User: The target is the Streptomyces sporulation-specific cell division protein SsgB.

Target sequence: METEVKATVFMEIETGEKDAGRAPLSAEFGYAAADPFAVTMTFYCEGDEVTRWRLDRDLLAEGCGRPAGAGDVRVAPTSDPARGDGVRIELLGTPGPAGRAQAVLHAAASDLTAFLAATHGIVRPGEEQVSLDELDELLDGVDQDESTYGEHAA

Starting minibinder: NFYLKIAKLYEQAINSDDEEAREQAAAAIILYYKVNPGEIEDEEDRERIEEIYEEAREYLRRQ

The two are predicted to dock like this:
């Protein structure tokens, strides 16, 4: 049984140019059953990690179908005659002297929905709370058996 | 360290022979600047980072 999923998703970032300019970025989306509420979105340049974001999985899934947002992240579906169906992800940066900067990213809707479907095969939507309760019961029941987490984290 | 990360991305952009790689490095600079500005107390470092960010934007505008 798989306990994690990773997928490379080709994305674009809005550059703020007058012609709605975008530039390409690659992201790796990740999910693990040990952290069942969250998806990671990690950006790389030439093999080096640029930045890494932890997103609520349900927020990302909702945002693929209708505008959704919480905290520093907003997600909404888009449709573009030239690009087809997509998803727009807005990330608010750390507050600075001139306020908070915002990065706007785009991905194909099919790429994100396929990734999410794979994660739902590991932990079903809405069962994250139940899965954490089950893990807590397991850990209480195997206290004498030293920590499933230790072996997993190693 | 925010400044070191931006400087490394900038060096990747200016040293690349591949136009697509330069474009991706410029995009990475824009992303990192917007989501991880950090607190930069040294004014010269802040000004240099802002110059790098604007150069990345200008490069992408010309594409």
């Amino acid at each position: 049984m798989e306990t994690e999923v990773k997928a490379t998703v080709f994305m674009e970032i809005e550059t703020g140019e007058k012609d709605a300019g975008r530039a390409p970025l690659s992201a790796e989306f990740g999910y693990a059953a040990a952290d069942p509420f969250a998806v990671t979105m990690t950006f790389y340049c030439e093999g080096d990690e640029v930045t890494r974001w932890r997103l609520d999985r349900d927020l990302l899934a909702e945002g693929c179908g209708r505008p959704a947002g919480a905290g520093d992240v907003r997600v909404a579906p888009t449709s573009d005659p030239a690009r087809g169906d997509g998803v727009r992800i807005e990330l608010l940066g750390t507050p600075g002297p001139a306020g908070r900067a915002q990065a706007v990213l785009h991905a194909a809707a099919s790429d994100l929905t396929a990734f999410l479907a794979a994660t739902h095969g590991i932990v079903r939507p809405g069962e994250e709370q139940v899965s954490l309760d089950e893990l807590d019961e397991l850990l209480d029941g195997v206290d004498q058996d030293e920590s499933t987490y230790g072996e997993h984290a190693a | 360290n925010f400044y070191l990360k931006i400087a490394k991305l900038y060096e990747q952009a200016i040293n690349s022979d591949d136009e697509e790689a330069r474009e991706q490095a410029a995009a990475a600079i824009i992303l990192y600047y917007k989501v991880n500005p950090g607190e930069i107390e040294d004014e010269e470092d802040r000004e240099r980072i802002e110059e790098i960010y604007e150069e990345a934007r200008e490069y992408l505008r010309r594409q």

Advisor: All structures and effects discussed here are computational predictions, assessed at the binding interface rather than measured.

User: What happens with A28S and N36H? The binder's Ala28 rests against the target's Cys45 and Val50, and Asn36 hydrogen-bonds to the target's Thr51.

Advisor: Computed binding goes up, making this the best design so far. Ser28 keeps the same neighbors, while His36 retains the hydrogen bond and also packs against Thr51. That added packing may help, though the two mutations' effects can't be separated.

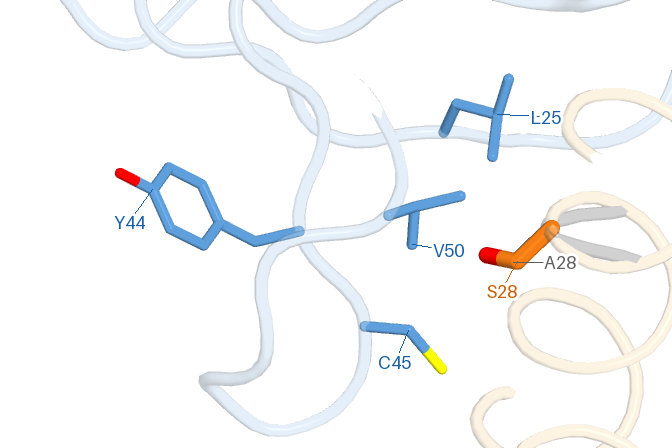
A28S near the target's Cys45 and Val50, with the old side chain gray, the new one orange and target residues blue. The close-ups each come from a single predicted structure, whose polar contacts are dashed; the text goes by what most predictions agree on, which may be fewer bonds.

User: Building on that, what about E23M and S28Y? Glu23 touches the target's Pro24, and Ser28 sits against its Cys45 and Val50.

Advisor: Computed binding goes down, so neither is kept. Met23 still touches Pro24. Tyr28 additionally reaches the target's Leu25, Phe43 and Tyr44, hydrogen-bonding to the Tyr44 backbone. The extra contacts don't explain the decline, but the ring may crowd a spot suited to a small residue.

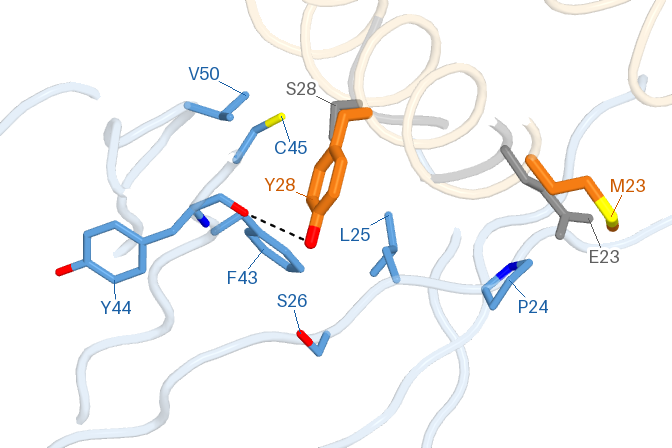
S28Y and E23M with the target's Pro24, Leu25, Phe43, Tyr44, Cys45 and Val50.

User: And I30L with G38N? Ile30 packs against the target's Thr15, while Gly38 just grazes its Gly96 and Pro97.

Advisor: Computed binding is essentially unchanged, and the best design so far stands. Leu30 covers Thr15 much as isoleucine does, and Asn38 finds no lasting partner in this mutant.

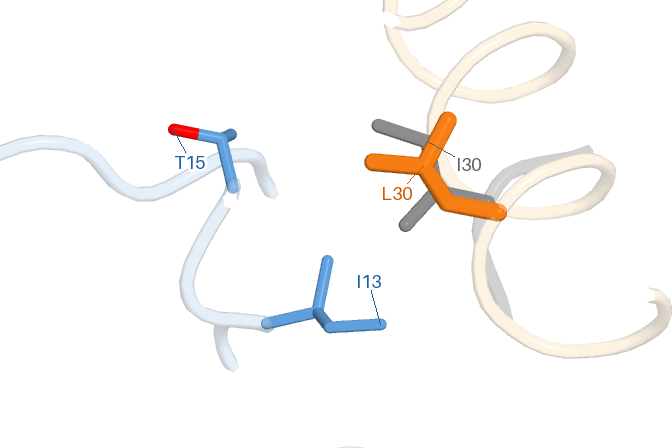
I30L beside the target's Ile13 and Thr15.

User: How about I30V, V35D and L60F? Ile30 meets the target's Thr15, and Leu60 its Thr15 and Ala23. Val35 packs against the target's Thr51 and Trp53 and shares a backbone hydrogen bond with Thr94.

Advisor: Computed binding drops sharply, and the mutant is set aside. No reliable bound arrangement emerges. Aspartate is a plausible culprit, since burying a charge beside Trp53 would be costly, but the other mutations could contribute.

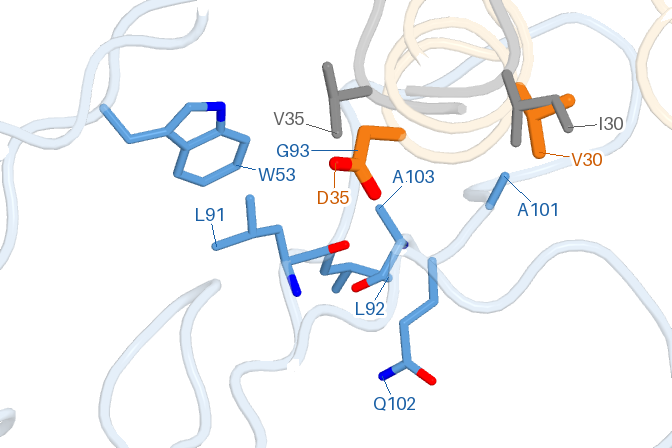
V35D and I30V, laid onto the earlier design's pose, near the target's Trp53, Leu91 and Ala103.

User: Suppose the mutations are S28A, I30L and V35F. Ser28 touches the target's Cys45 and Val50, Ile30 its Thr15, and Val35 its Thr51, Trp53 and Thr94.

Advisor: Computed binding goes far down, so these are dropped. Phe35 contacts the target's Trp53, Leu91 and the stretch from Ala101 to Ala103, but the binder shifts. Ala28 and Leu30 only skim the surface, and the binder's Leu31 loses the target's Leu25. The ring may be too bulky to fit without displacing its helix.

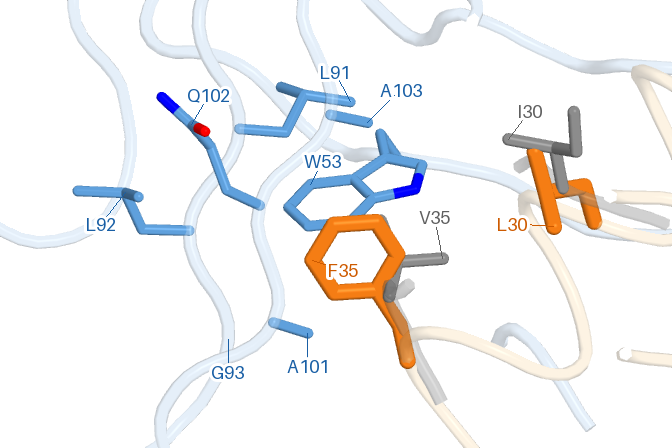
V35F and I30L with the target's Trp53, Leu91, Ala101 and Ala103.

User: What do F2I, K34Q and G38N do? Phe2 has no stable target contact, Lys34 lies along the target's Ala101, Gln102 and Ala103, and Gly38 brushes its Gly96 and Pro97.

Advisor: They send computed binding up, and this becomes the best design so far. Ile2 remains uninvolved. Gln34 hydrogen-bonds to the target's Glu14 backbone, pairs backbone to backbone with Gln102 and packs against Ala103. Asn38 now hydrogen-bonds to the backbone of the target's Thr94, Ala98 and Gly99. Neutral amides plausibly suit these exposed backbone groups, although G38N made no such bonds earlier, so its role seems to depend on context.

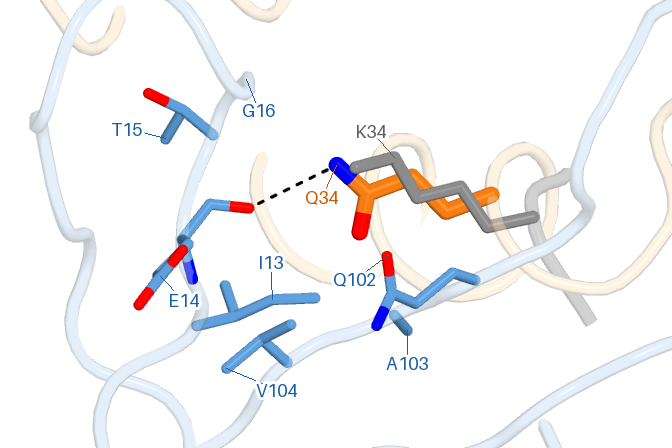
K34Q among the target's Glu14, Gln102 and Ala103.

User: From that design, what about S28A and V35E? Ser28 now touches the target's Val50, and Val35 its Trp53 and Ala103.

Advisor: There is a steep fall in computed binding, and both are discarded. Ala28 keeps Val50, and Glu35 touches Trp53 and bonds through its backbone to the target's Thr94. However, the binder moves, breaking the salt bridge between its Lys8 and the target's Asp48. Since the starting design already has Ala28, a charge on this nonpolar patch is the likelier cause.

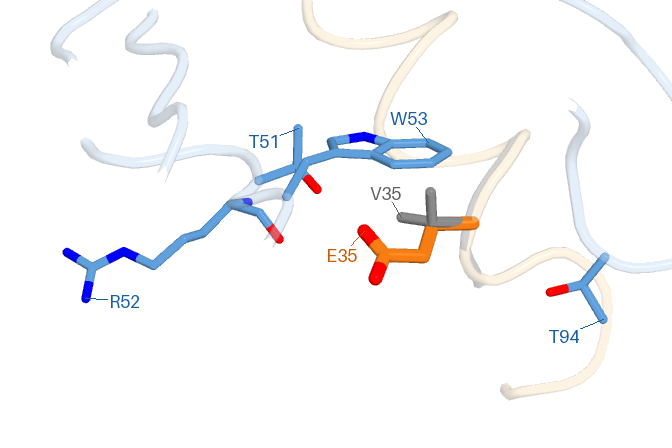
V35E near the target's Thr51, Trp53 and Thr94, with the old binder laid onto the new pose.

User: And A27L with L31T? Ala27 rests on the target's Leu25, while Leu31 nestles among its Ile13, Leu25, Phe43 and Thr51.

Advisor: Computed binding goes down heavily, so neither stays. The prediction cannot place the binder with confidence. Threonine probably underfills the hydrophobic pocket, while leucine at 27 may be too large for a close approach to Leu25.

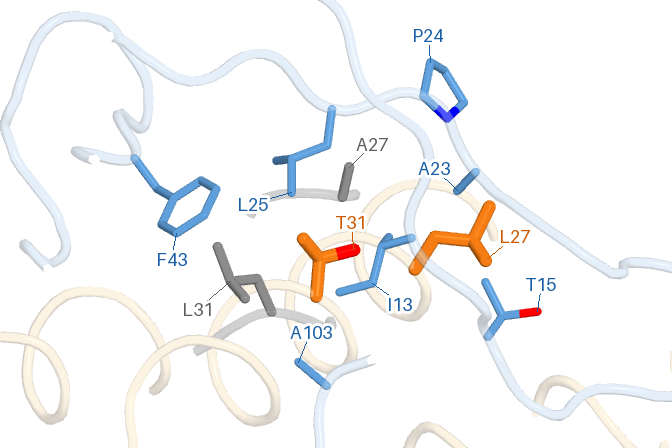
L31T and A27L with the target's Ile13, Leu25 and Phe43.

User: What about A27E and S28R? Ala27 contacts the target's Leu25, and Ser28 its Val50.

Advisor: This pair takes computed binding far down and is not kept. There is no dependable model of the complex. Both mutations put long, charged side chains where small ones face nonpolar surface, which likely causes crowding and strips water from the charges.

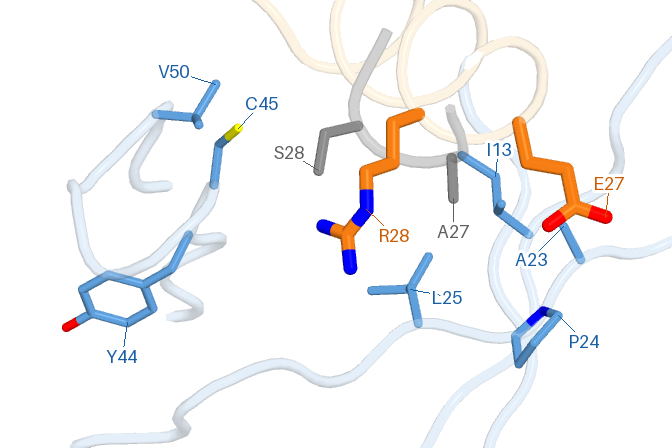
S28R and A27E near the target's Leu25, Cys45 and Val50.

User: How do V35I and Y53W fare? Val35 packs against the target's Trp53 and Ala103, and the binder's Tyr53 lightly touches the target's Thr15.

Advisor: Computed binding goes down, leaving the best design so far in place. Ile35 keeps valine's partners, and the binder's new Trp53 makes no consistent contact. The contacts offer little explanation, though even one extra carbon at 35 may be a tight fit.

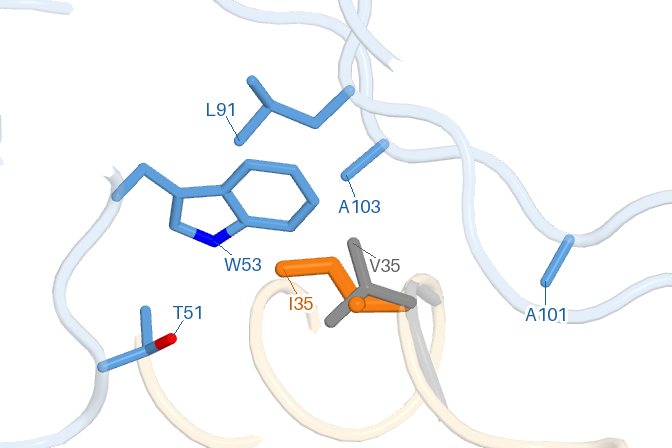
V35I beside the target's Trp53, Leu91 and Ala103.

User: What about A25L and L31N? The binder's Ala25 grazes the target's Cys45, and Leu31 fills the pocket of target residues Ile13, Leu25, Phe43 and Thr51.

Advisor: Computed binding plunges, and the mutant is dropped. Its docking is too uncertain to read contacts from. Asparagine resembles leucine in shape but is polar, so it probably finds too few hydrogen-bond partners in that oily pocket. A25L may also play a part.

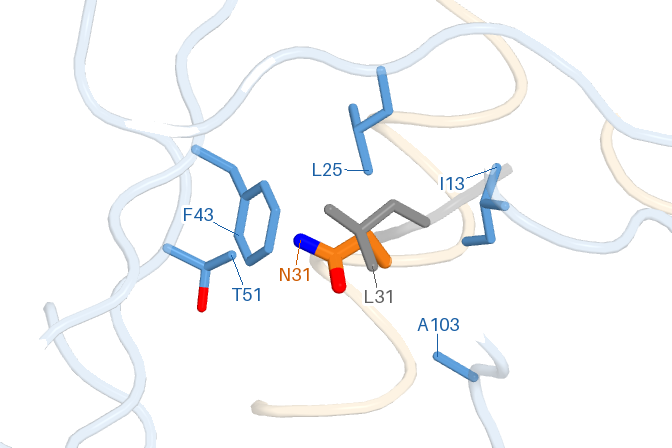
L31N among the target's Ile13, Leu25, Phe43 and Thr51.

User: And A25G, A27R and L60Q? Ala25 brushes the target's Cys45, Ala27 sits on its Leu25, and Leu60 on its Ala23.

Advisor: Together they bring computed binding far down, and none is carried forward. No convincing bound position appears. Arginine may overcrowd position 27, glycine can destabilize the helix, and glutamine gives up a hydrophobic contact, so the blame is uncertain.

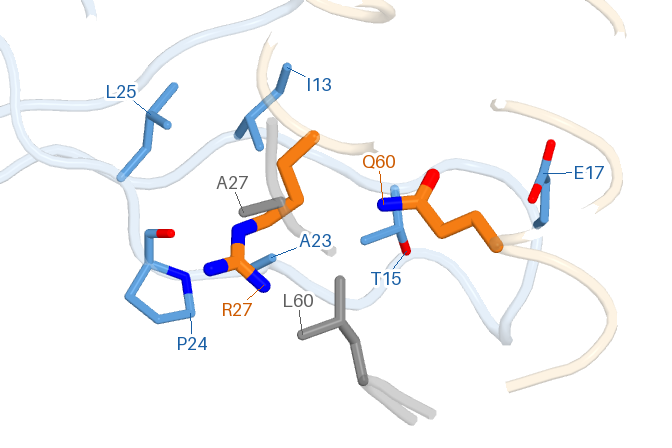
A27R and L60Q near the target's Ala23, Pro24 and Leu25.

User: What happens with A25V, L31Y and Y53T? Ala25 and Tyr53 only skim the target's Cys45 and Thr15, respectively, while Leu31 packs against its Ile13, Leu25, Phe43 and Thr51.

Advisor: The result is a large drop in computed binding, so the mutant is discarded. The binder has no well-defined placement. Tyrosine is the main suspect, because it brings both bulk and a polar hydroxyl into the hydrophobic pocket.

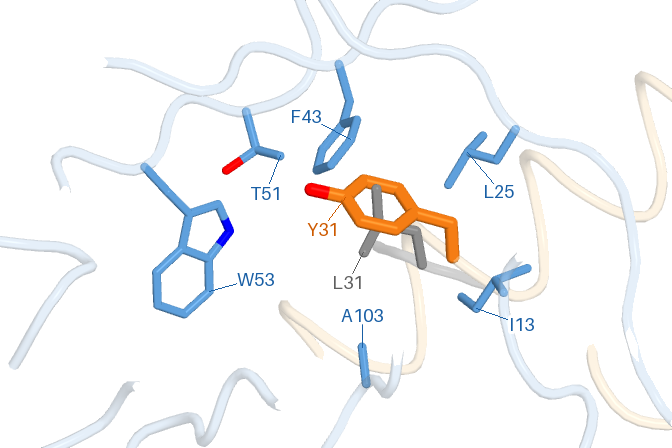
L31Y with the target's Ile13, Leu25, Phe43 and Trp53.

User: How about Q24L and L31F? Gln24 lightly contacts the target's Leu25 and Cys45, and Leu31 occupies that same pocket by Phe43.

Advisor: Computed binding goes down, though less than with the other replacements of Leu31, and neither mutation stays. Leu24 packs against Leu25 and Cys45. Phe31 keeps leucine's partners and also reaches the target's Leu91, Ala103 and Leu105. The pocket seems to tolerate a nonpolar ring, but leucine may match its shape better.

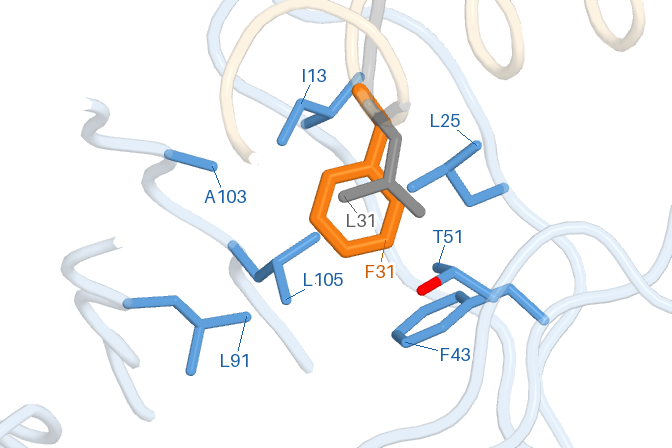
L31F among the target's Ile13, Leu25, Phe43, Leu91 and Leu105.

User: What about R46A and R57I, on the binder's third helix? Arg46 grazes the target's Ala98, and Arg57 hydrogen-bonds to its Thr15 backbone.

Advisor: Computed binding falls a long way, so both arginines stay. Ala46 has no steady contact, and Ile57 touches the target's Glu17 but cannot make the hydrogen bond. Losing that bond, along with positive charge facing an acidic target, may matter, although the contacts don't fully account for so large a drop.

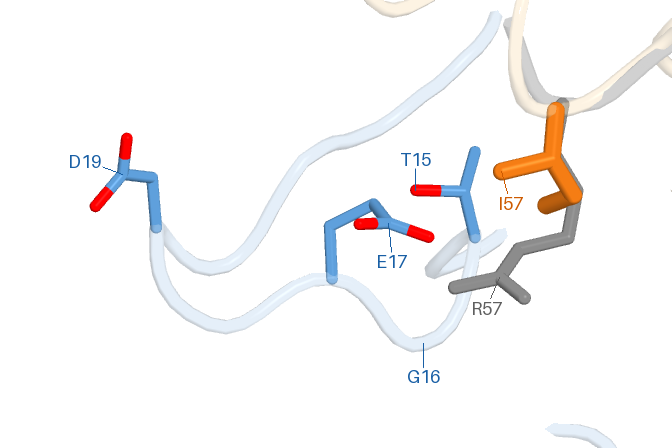
R57I near the target's Thr15, Glu17 and Asp19.

User: And N38W with R57H? Asn38 hydrogen-bonds to the backbone of the target's Thr94, Ala98 and Gly99, and Arg57 to that of its Thr15.

Advisor: Here computed binding goes down, and the mutant is not adopted. His57 preserves the Thr15 bond and adds one to the target's Glu17. Trp38 spreads over the target's loop from Thr94 to Arg100 but loses asparagine's hydrogen bonds. Broad packing may be a poor substitute for them, and histidine also gives up most of arginine's charge.

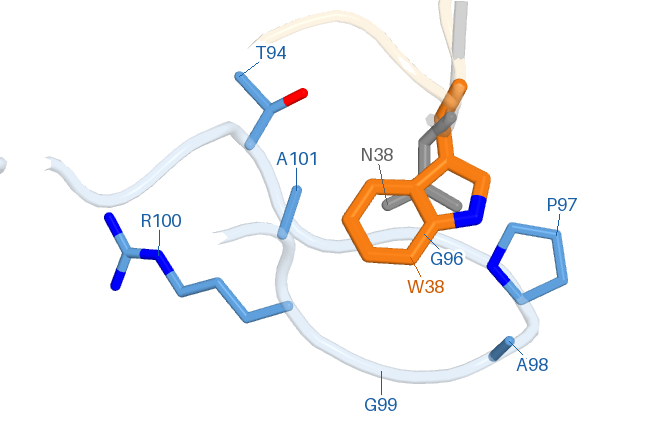
N38W along the target's loop, including Thr94, Gly96, Ala98 and Arg100.

User: What do I6L and L9Y do on the first helix? Ile6 has no regular target contact, and Leu9 packs against the target's Cys45 and Val50.

Advisor: With these, computed binding goes up, giving a new best design so far. Leu6 takes over Cys45 and Val50, while Tyr9 packs against the target's Cys45 and Glu46 and hydrogen-bonds to its Asp48. The binder's Lys5 replaces Lys8 in the salt bridge to Asp48, and Ile2 reaches the target's Glu49. The pair probably works by covering the nonpolar patch while also engaging its acidic rim.

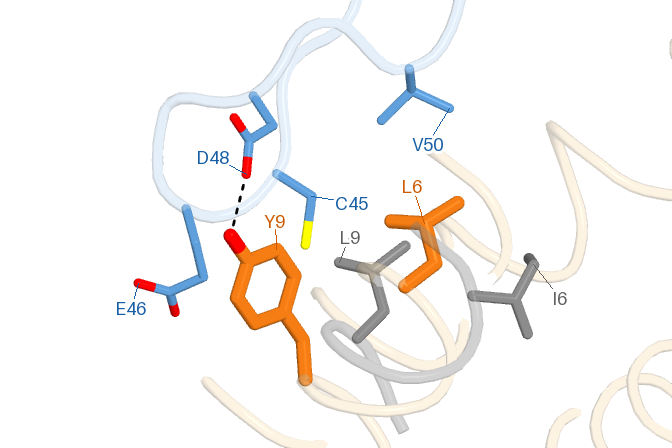
L9Y and I6L by the target's Cys45, Glu46, Asp48 and Val50, with the old binder laid onto the new pose.

User: On top of that, what about A27S and L60F? Ala27 touches the target's Leu25, and Leu60 its Ala23.

Advisor: Computed binding holds about level, so these are not carried forward. Ser27 keeps Leu25 and hydrogen-bonds to the target's Pro24 backbone, while Phe60 covers Ala23 and Pro24. Serine is apparently small enough to fit, but the added contacts bring no clear gain.

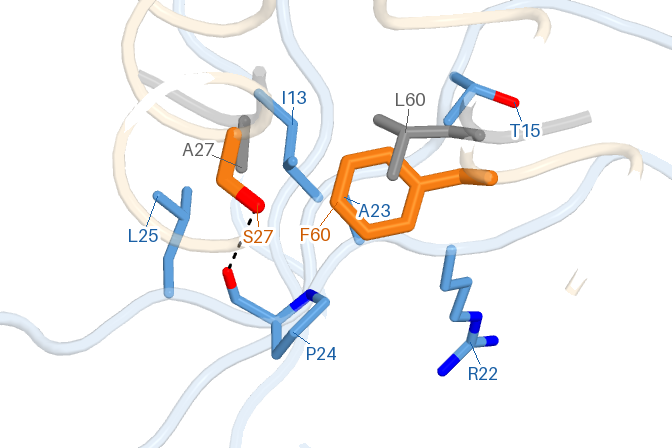
A27S and L60F beside the target's Ala23, Pro24 and Leu25.

User: Which design is best overall, and what does this target want from a binder?

Advisor: The best combines F2I, I6L, L9Y, A28S, K34Q, N36H and G38N. Its predicted binding is far above the starting design's, and its interface is modelled with confidence.

Final sequence: NIYLKLAKYYEQAINSDDEEAREQAAASIILYYQVHPNEIEDEEDRERIEEIYEEAREYLRRQ

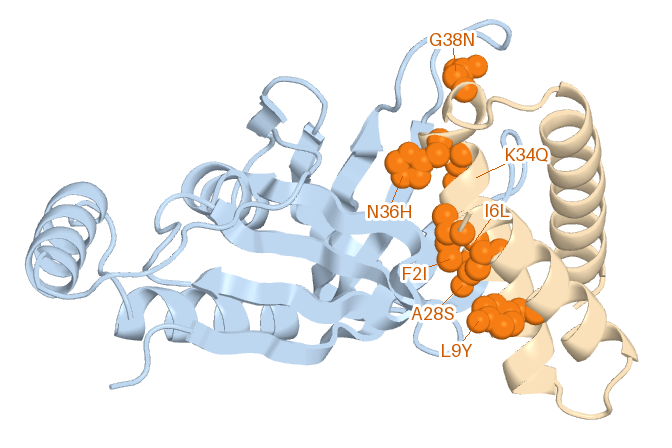
The final complex, with the target pale blue, the binder pale orange and side chains that differ from the start as orange spheres.

The predictions favor a snug hydrophobic center on the binder's second helix: Leu31 in the target's pocket of Ile13, Leu25, Phe43 and Thr51, and compact Val35 against its Trp53 and Ala103. Binder positions 27 and 28 do best with small side chains.

Around that center, they favor hydrogen-bonding side chains: Gln34, Asn38 and Arg57 to the backbone of the target's Glu14, Thr94 and Thr15, respectively, and His36 to its Thr51. On the first helix, Leu6 covers the target's Cys45 and Val50, while Tyr9 and Lys5 engage its Asp48. Because mutations come in groups, these individual roles remain inferences.

The predictions argue against polar or larger residues at 31, charge or extra bulk at 27, 28 and 35, and removing Arg46 and Arg57 together. On this target, they favor a close fit over simply touching more surface.